Student: The target is a bacterial acylphosphatase: MSLVRAHFLVKGFVQGVGFRYFVLRQAAALQLNGWVRNRYNGSVEGVVEGPEAEVKEFLDRCRRGPAWAEVKEVKVQYEEPRGETTFRIRSSV

The starting nanobody is: QVQLQESGGGLVQPGGSLRLSCAASGFISSSSIMSWVRQAPGEGREWVSSILLRNGDKYYADSVKGRFTIARDNVKNTLYLLMDSLKSDDTAVYYCARFDRAARELSWGQGTQVTVSS

Backbone model:
């Protein structure tokens, strides 16, 4: 078992529906670090870092999303861990 | 250094119950999360359950919710997984893990085999 970092991009009807707060709650429940933000193209982007099994569960929860979101796709790219110490919402880009 | 050792696995029939134990040696800070993670043959590792040591909050994967219970005995420094209503899908090696979020330290044991078969 190892620490991993995943960069994720969520596409679909995922902005304006509380998705970033949903992500904060999942990160807190799984004790994962990273960040999440809206992108101006309508997607939600972030990174998540922690133990591999918990990161996998986090990504599965993002694929399901909160009840009023419509998640069409979650793109994932694994990266080298960078030592994230918190989880926070970042400014939109 | 934290050392973790799992025990209590075995062969059980569907519908049966088991209690897994994870004995910890060394100091485990209140900023730690302790978890059970399992790996079925030919599969990746799957998170099962966690307990946050700061406040005792417990979390479960949907596949085990209502059937498994995570518990901690602070006096014995031991983590438990009480498994009820076992199914063949629960067959796996079960690992105990501890993650100190502040220190970014991960420890895990060698695992204990659970086999659910008719």
């Amino acid at each position: 078992m190892s620490l991993v970092r995943a960069h994720f991009l969520v596409k679909g009807f995922v902005q304006g529906v509380g998705f970033r707060y949903f992500v904060l709650r999942q990160a807190a429940a799984l004790q994962l670090n990273g960040w999440v933000r809206n992108r101006y193209n309508g997607s939600v982007e972030g990174v998540v870092e922690g133990p591999e099994a918990e990161v996998k569960e986090f990504l599965d929860r993002c694929r399901r999303g909160p009840a009023w979101a419509e998640v069409k796709e979650v793109k994932v790219q694994y990266e080298e861990p960078r030592g994230e110490t918190t989880f926070r919402i970042r400014s939109s880009v | 250094q934290v050392q973790l050792q799992e025990s209590g696995g075995g062969l059980v029939q569907p519908g049966g119950s088991l209690r897994l134990s994870c004995a910890a040696s060394g100091f485990i800070s209140s900023s730690s999360i302790m978890s059970w993670v399992r790996q079925a043959p030919g599969e990746g590792r799957e998170w099962v359950s966690s307990i946050l040591l700061r406040n005792g909050d417990k979390y479960y994967a949907d596949s085990v919710k209502g059937r498994f219970t995570i518990a901690r005995d602070n006096v014995k420094n031991t983590l438990y997984l009480l498994m009820d209503s076992l199914k063949s899908d629960d067959t796996a090696v079960y690992y105990c893990a501890r993650f100190d979020r502040a220190a970014r330290e991960l420890s895990w044991g060698q695992g204990t085999q659970v086999t659910v078969s008719s």

Every structure and binding outcome here is computed, not measured.

Numbering sequentially along each chain, binder Leu52 in CDR2 rests against target Gln31. Is p.Leu52Lys positive, negative or null for affinity?

Tutor: Negative, most likely. The variant has no reliable predicted pose. A flexible, charged side chain may cover Gln31 less well than leucine.

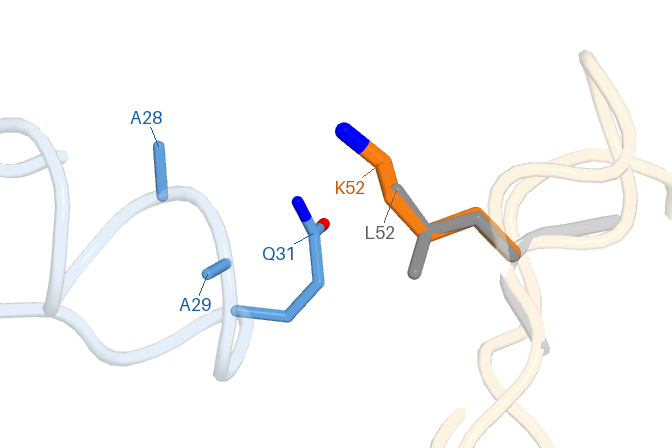
Here p.Leu52Lys is overlaid on the earlier pose near target Ala29 and Gln31, with the old side chain gray, the new orange and the target blue. Dashes in these pictures mark polar contacts in a single prediction; a bond that most other predictions lack is treated as absent in the text.

Student: Binder Arg104 in CDR3 forms a salt bridge with target Glu49 and touches Gly83. Is binding better with p.Arg104Lys?

Tutor: No, it is predicted to be worse, with uncertain placement. Lysine stays positive, so charge alone seems insufficient.

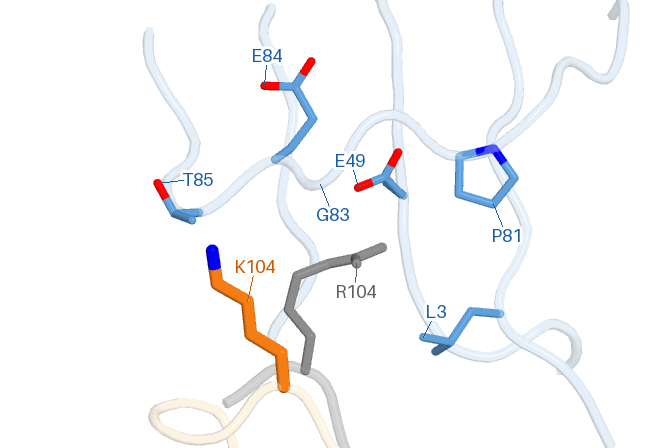
An overlay shows p.Arg104Lys near target Glu49 and Gly83.

Student: Could p.Arg104Gln, replacing that same Glu49 partner, weaken the interaction?

Tutor: Yes, weakening is expected, and no dependable pose emerges. Glutamine can form hydrogen bonds but may lack the reach.

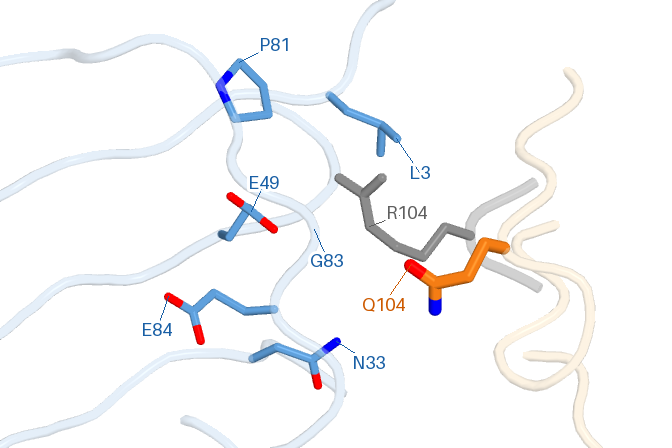
An overlay shows p.Arg104Gln near target Glu49 and Gly83.

Student: If p.Arg104Thr were the only difference from the current lead, would binding remain the same?

Tutor: No, predicted binding decreases. The new contacts are unclear, but short, branched threonine probably cannot span target Glu49 and Gly83.

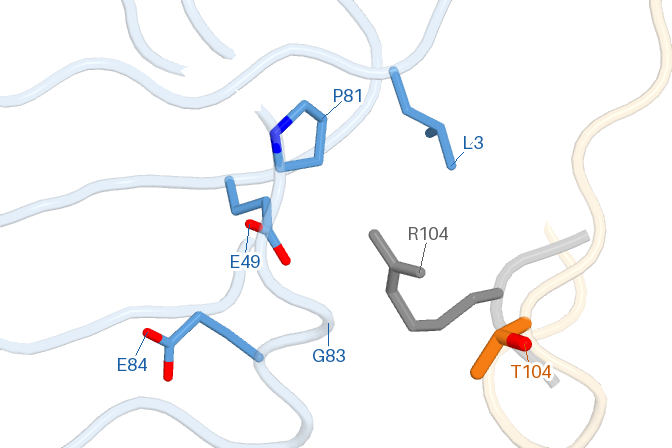
An overlay shows p.Arg104Thr near target Glu49 and Gly83.

Student: I wonder whether p.Leu52Ser, back at the leucine touching target Gln31, makes a weaker binder.

Tutor: Yes, weaker in the prediction, with no settled pose. Serine and lysine differ greatly in size, so their shared problem may be losing leucine's branched, nonpolar surface.

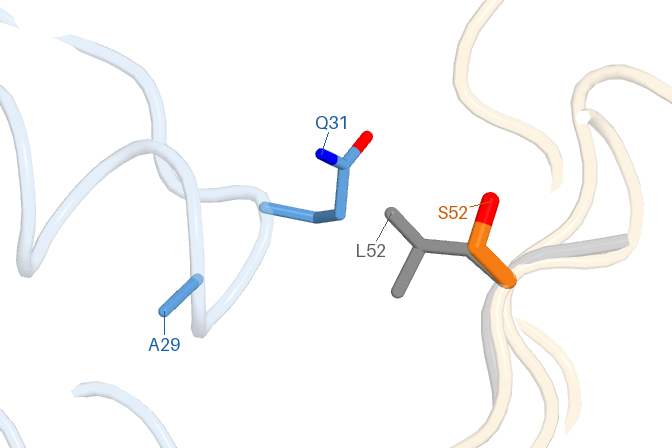
An overlay shows p.Leu52Ser near target Ala29 and Gln31.

Student: Binder Arg101 in CDR3 lies against target Gln31 and hydrogen-bonds to it and Asn33. How would you rate p.Arg101Tyr for affinity?

Tutor: Negative, by prediction, and the binder cannot be placed reliably. A rigid ring with one hydroxyl probably cannot reproduce arginine's bonds to both amides.

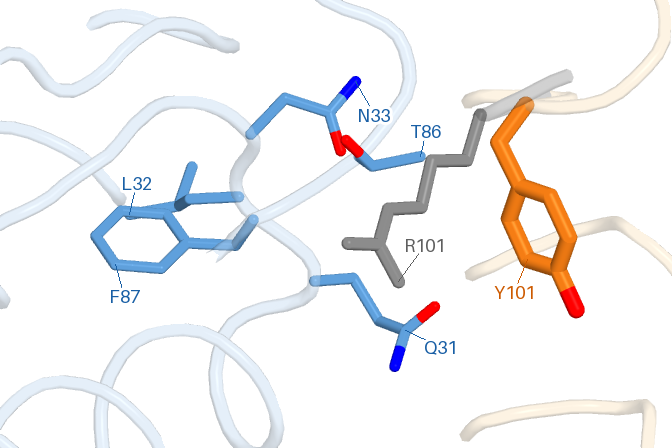
An overlay shows p.Arg101Tyr near target Gln31 and Asn33.

Student: Does the nanobody bind better with p.Arg101Lys facing those target amides?

Tutor: No, computed binding is worse, and the geometry is uncertain. The charge survives, which suggests that arginine's spread of hydrogen-bond donors matters.

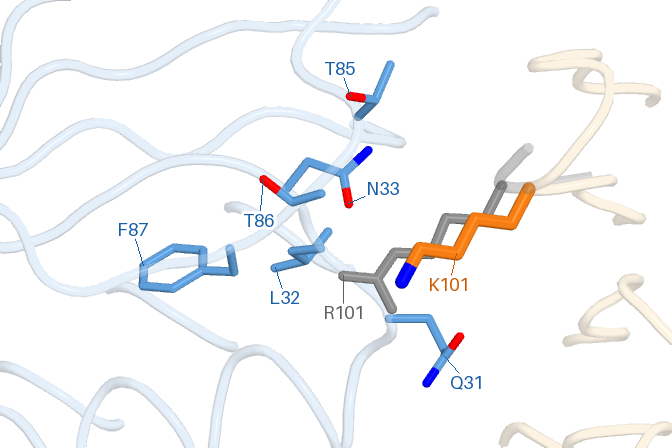
An overlay shows p.Arg101Lys near target Gln31 and Asn33.

Student: Binder Phe99 in CDR3 sits against target Leu3 and Pro51. Could p.Phe99Tyr weaken the interaction?

Tutor: Unlikely; it is predicted to strengthen it, and this variant becomes the current lead. Tyr99 keeps an aromatic ring against the same nonpolar pair. These unchanged contacts don't explain why the added hydroxyl helps.

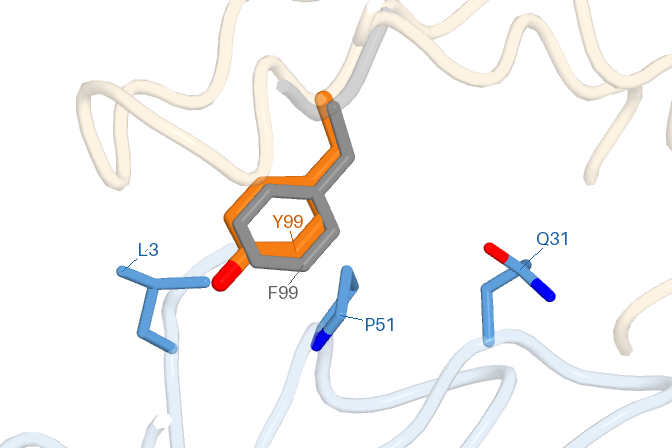
A close-up shows p.Phe99Tyr with target Leu3, Gln31 and Pro51.

Student: With Tyr99 retained, would binding stay the same if p.Arg101Leu alone replaced the partner of target Gln31 and Asn33?

Tutor: No, it is expected to fall sharply. No trustworthy pose results. Leucine's side chain cannot hydrogen-bond, so it probably leaves those amides without a partner.

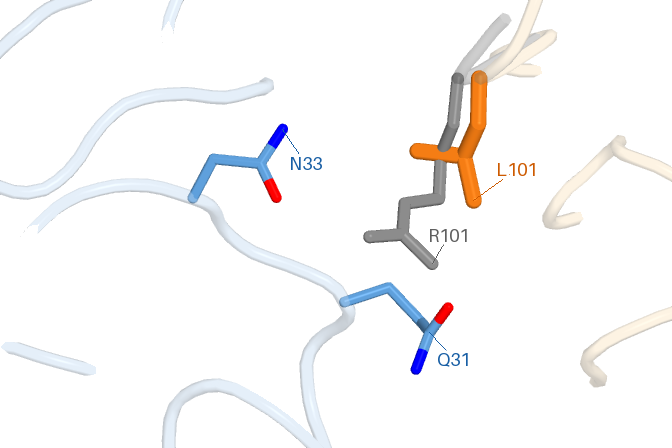
An overlay shows p.Arg101Leu near target Gln31 and Asn33.

Student: Might you tell me whether p.Arg101Tyr with p.Arg104Tyr makes a weaker binder? The first arginine engages target Gln31 and Asn33, the second Glu49 and Gly83.

Tutor: Yes, far weaker as modelled, with no clear pose. Tyr101 is unfavorable alone in the starting design and may contribute, but this pair cannot reveal what Tyr104 does.

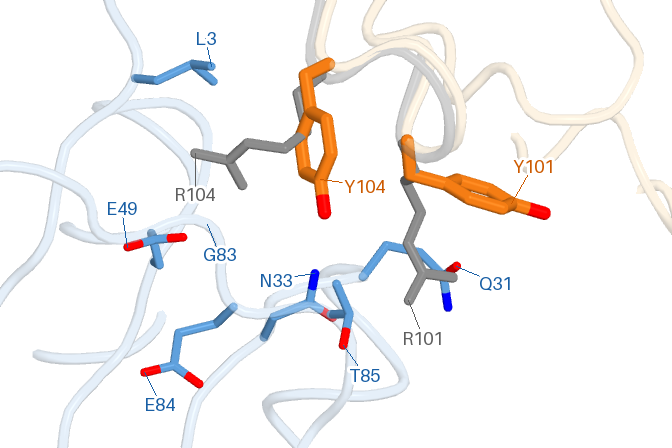
An overlay shows p.Arg101Tyr and p.Arg104Tyr near target Gln31, Asn33, Glu49 and Gly83.

Student: Binder Leu106 in CDR3 touches target Met1, Ser2, Leu3 and Pro51. Rate p.Leu106Ile for affinity.

Tutor: Strongly negative, the prediction says, and no contacts can be trusted. Isoleucine is similarly nonpolar but branches nearer the backbone, so shape seems important here.

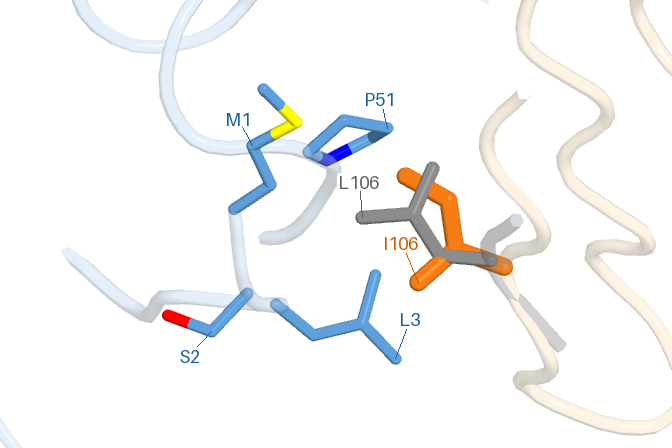
A close-up shows p.Leu106Ile with target Met1, Ser2, Leu3 and Pro51.

Student: Binder Ala103 in CDR3 has no lasting target contact. Does p.Ala103Thr together with p.Leu106Ile bind better than the current lead?

Tutor: No, much worse by prediction, again without a reliable pose. Threonine evidently fails to rescue Ile106, though its own effect is unknown.

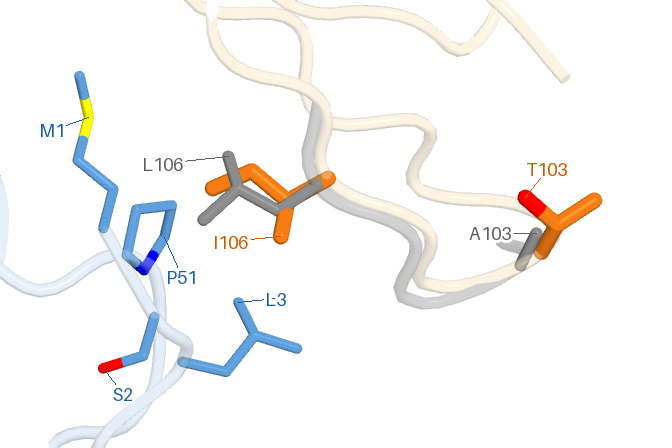
An overlay shows p.Ala103Thr and p.Leu106Ile with target Met1, Leu3 and Pro51.

Student: Could p.Arg101His, at the arginine bonded to target Gln31 and Asn33, weaken the interaction?

Tutor: Yes, a large loss is expected, with the placement unresolved. Histidine is shorter and mostly neutral, and may not reach both amides.

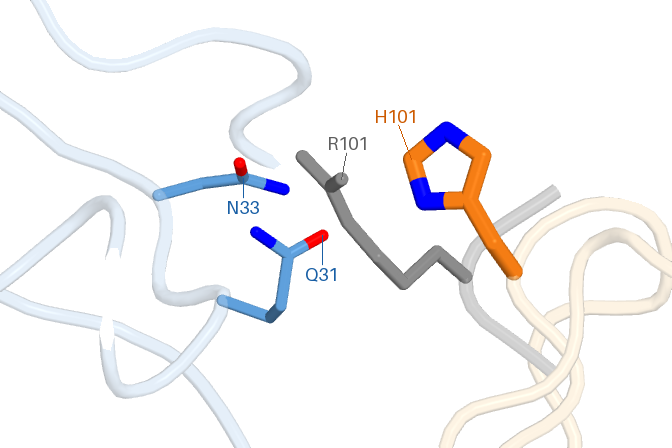
An overlay shows p.Arg101His near target Gln31 and Asn33.

Student: If p.Leu52Asn were the only change, putting an amide where leucine meets target Gln31, would binding hold steady?

Tutor: No, computed binding drops steeply, and no convincing pose appears. Amides can pair, but like lysine and serine, asparagine seems a poor substitute for nonpolar packing.

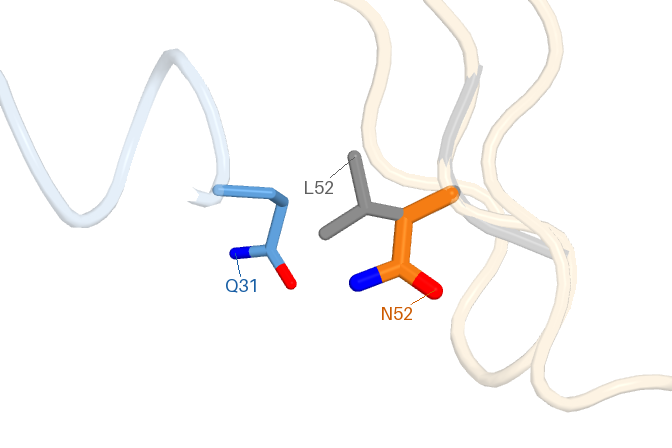
An overlay shows p.Leu52Asn near target Gln31.

Student: In CDR3, binder Ala97 touches target Met1, while Tyr99 meets target Leu3 and Pro51. I wonder whether p.Ala97Gln with p.Tyr99Val weakens binding.

Tutor: Yes, greatly, according to the prediction, which leaves the pose uncertain. Glutamine may crowd Met1, and valine gives up the ring's broad surface, but their effects cannot be separated.

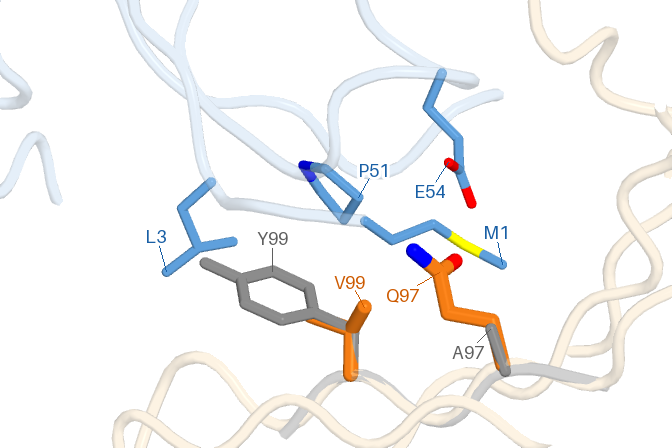
An overlay shows p.Ala97Gln and p.Tyr99Val near target Met1, Leu3 and Pro51.

Student: How would you rate p.Tyr99Phe with p.Ala102Val? Binder Tyr99 covers target Leu3 and Pro51, while Ala102 in CDR3 has no consistent target partner.

Tutor: Strongly negative for predicted affinity, with no dependable contacts. Restoring phenylalanine undoes an earlier gain, and valine might also disturb the loop, though it isn't seen alone.

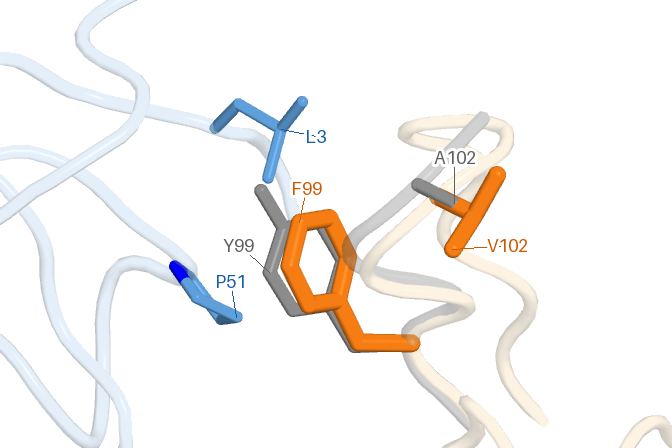
An overlay shows p.Tyr99Phe and p.Ala102Val with target Leu3 and Pro51.

Student: Binder Ile33 in CDR1 leans on target Gln31. Is binding better with p.Ile33Val?

Tutor: Yes, predicted binding is better, and Val33 joins Tyr99 in the current lead. It still touches Gln31. The smaller side chain may fit more easily, but the contacts don't establish why.

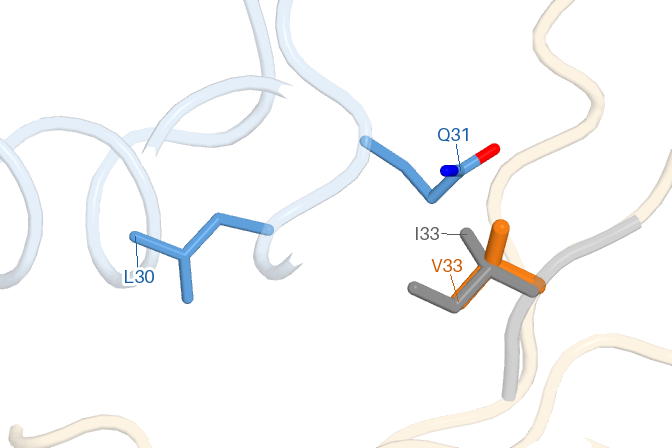
A close-up shows p.Ile33Val with target Leu30 and Gln31.

Student: Binder Arg101 now hydrogen-bonds to the backbone of target Leu32 as well as to Gln31 and Asn33. Could p.Arg101Lys weaken the interaction in this setting?

Tutor: Yes, severe weakening is expected, with no secure pose. Lysine's single amino group probably cannot sustain the network that arginine's guanidinium makes.

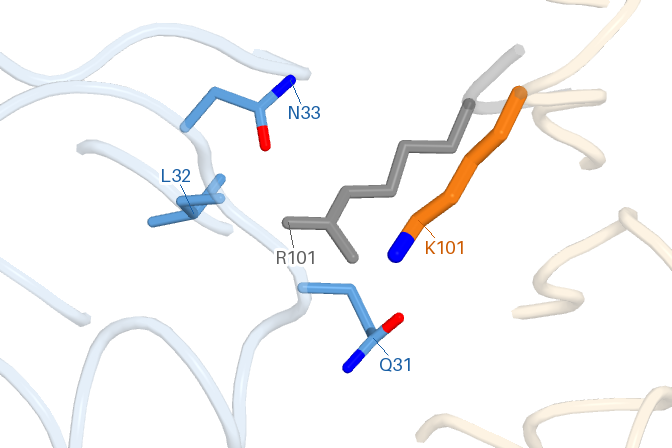
An overlay shows p.Arg101Lys near target Gln31, Leu32 and Asn33.

Student: Binder Leu53 in CDR2 has no stable target contact, and Arg104 now touches only target Gly83, without the salt bridge. If p.Leu53Ala and p.Arg104Tyr were the only differences, would binding remain the same?

Tutor: No, it is predicted to increase, and both mutations are kept. Ala53 also lacks a stable contact, while Tyr104 lies against target Leu3, Glu49, Pro81 and Gly83. Its ring plausibly supplies a broad, flat surface that lysine, glutamine and threonine lack, but neither mutation can take sole credit.

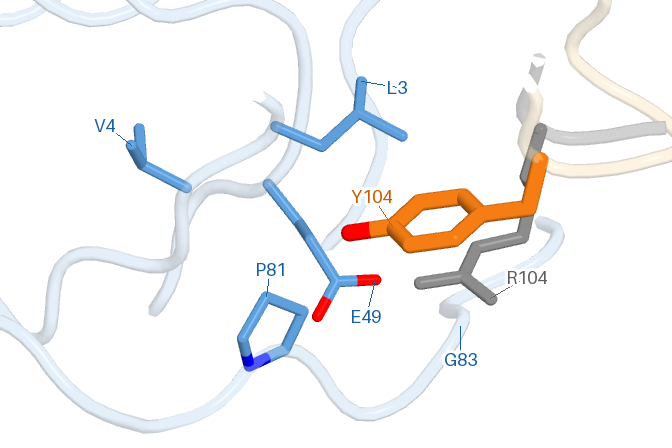
A close-up shows p.Arg104Tyr with target Leu3, Glu49, Pro81 and Gly83.

Student: Which design comes out best overall?

Tutor: That variant, which carries p.Ile33Val, p.Leu53Ala, p.Phe99Tyr and p.Arg104Tyr. It has a confidently modelled interface and is predicted to bind far better than the start.

Its sequence is: QVQLQESGGGLVQPGGSLRLSCAASGFISSSSVMSWVRQAPGEGREWVSSILARNGDKYYADSVKGRFTIARDNVKNTLYLLMDSLKSDDTAVYYCARYDRAAYELSWGQGTQVTVSS

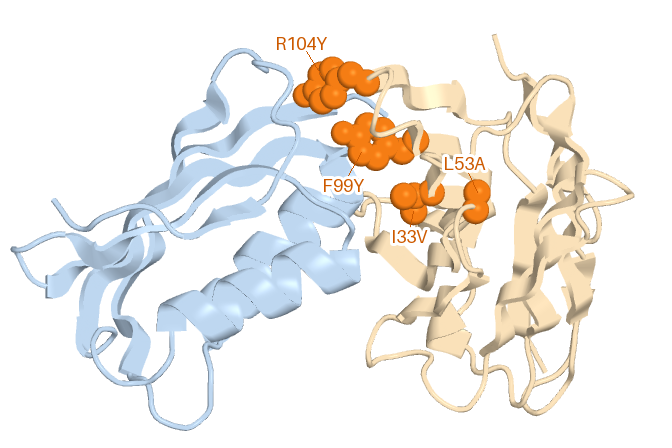
The whole final complex shows the target in pale blue, the binder in pale orange and the mutated side chains as orange spheres.

Student: So what does this target want from a binder?

Tutor: Around target Gln31, the predictions favor binder Arg101, which hydrogen-bonds to it and Asn33, together with nonpolar packing from binder Val33 and Leu52. Around target Leu3, they favor closely fitted surfaces: binder Tyr99 reaching target Gly50 and Pro51, and binder Leu106 against the target's N-terminus. Binder Tyr104, favored in combination with Ala53, extends that patch toward target Glu49, Pro81 and Gly83.

Other modelled contacts are never varied, so their preferences are unknown. Binder Val37, Arg45, Tyr95 and Trp108 surround target Met1, and Arg45 also forms a salt bridge with target Glu52. Binder Trp47 covers the target's helical Leu30, Ala53, Glu54 and Glu57, while binder Ser35 hydrogen-bonds to Glu54.

The predictions argue against polar residues at binder position 52, replacing Arg101, isoleucine at 106, and lysine, glutamine or threonine at 104. Matching charge or hydrophobicity appears insufficient here unless the side chain's shape also fits.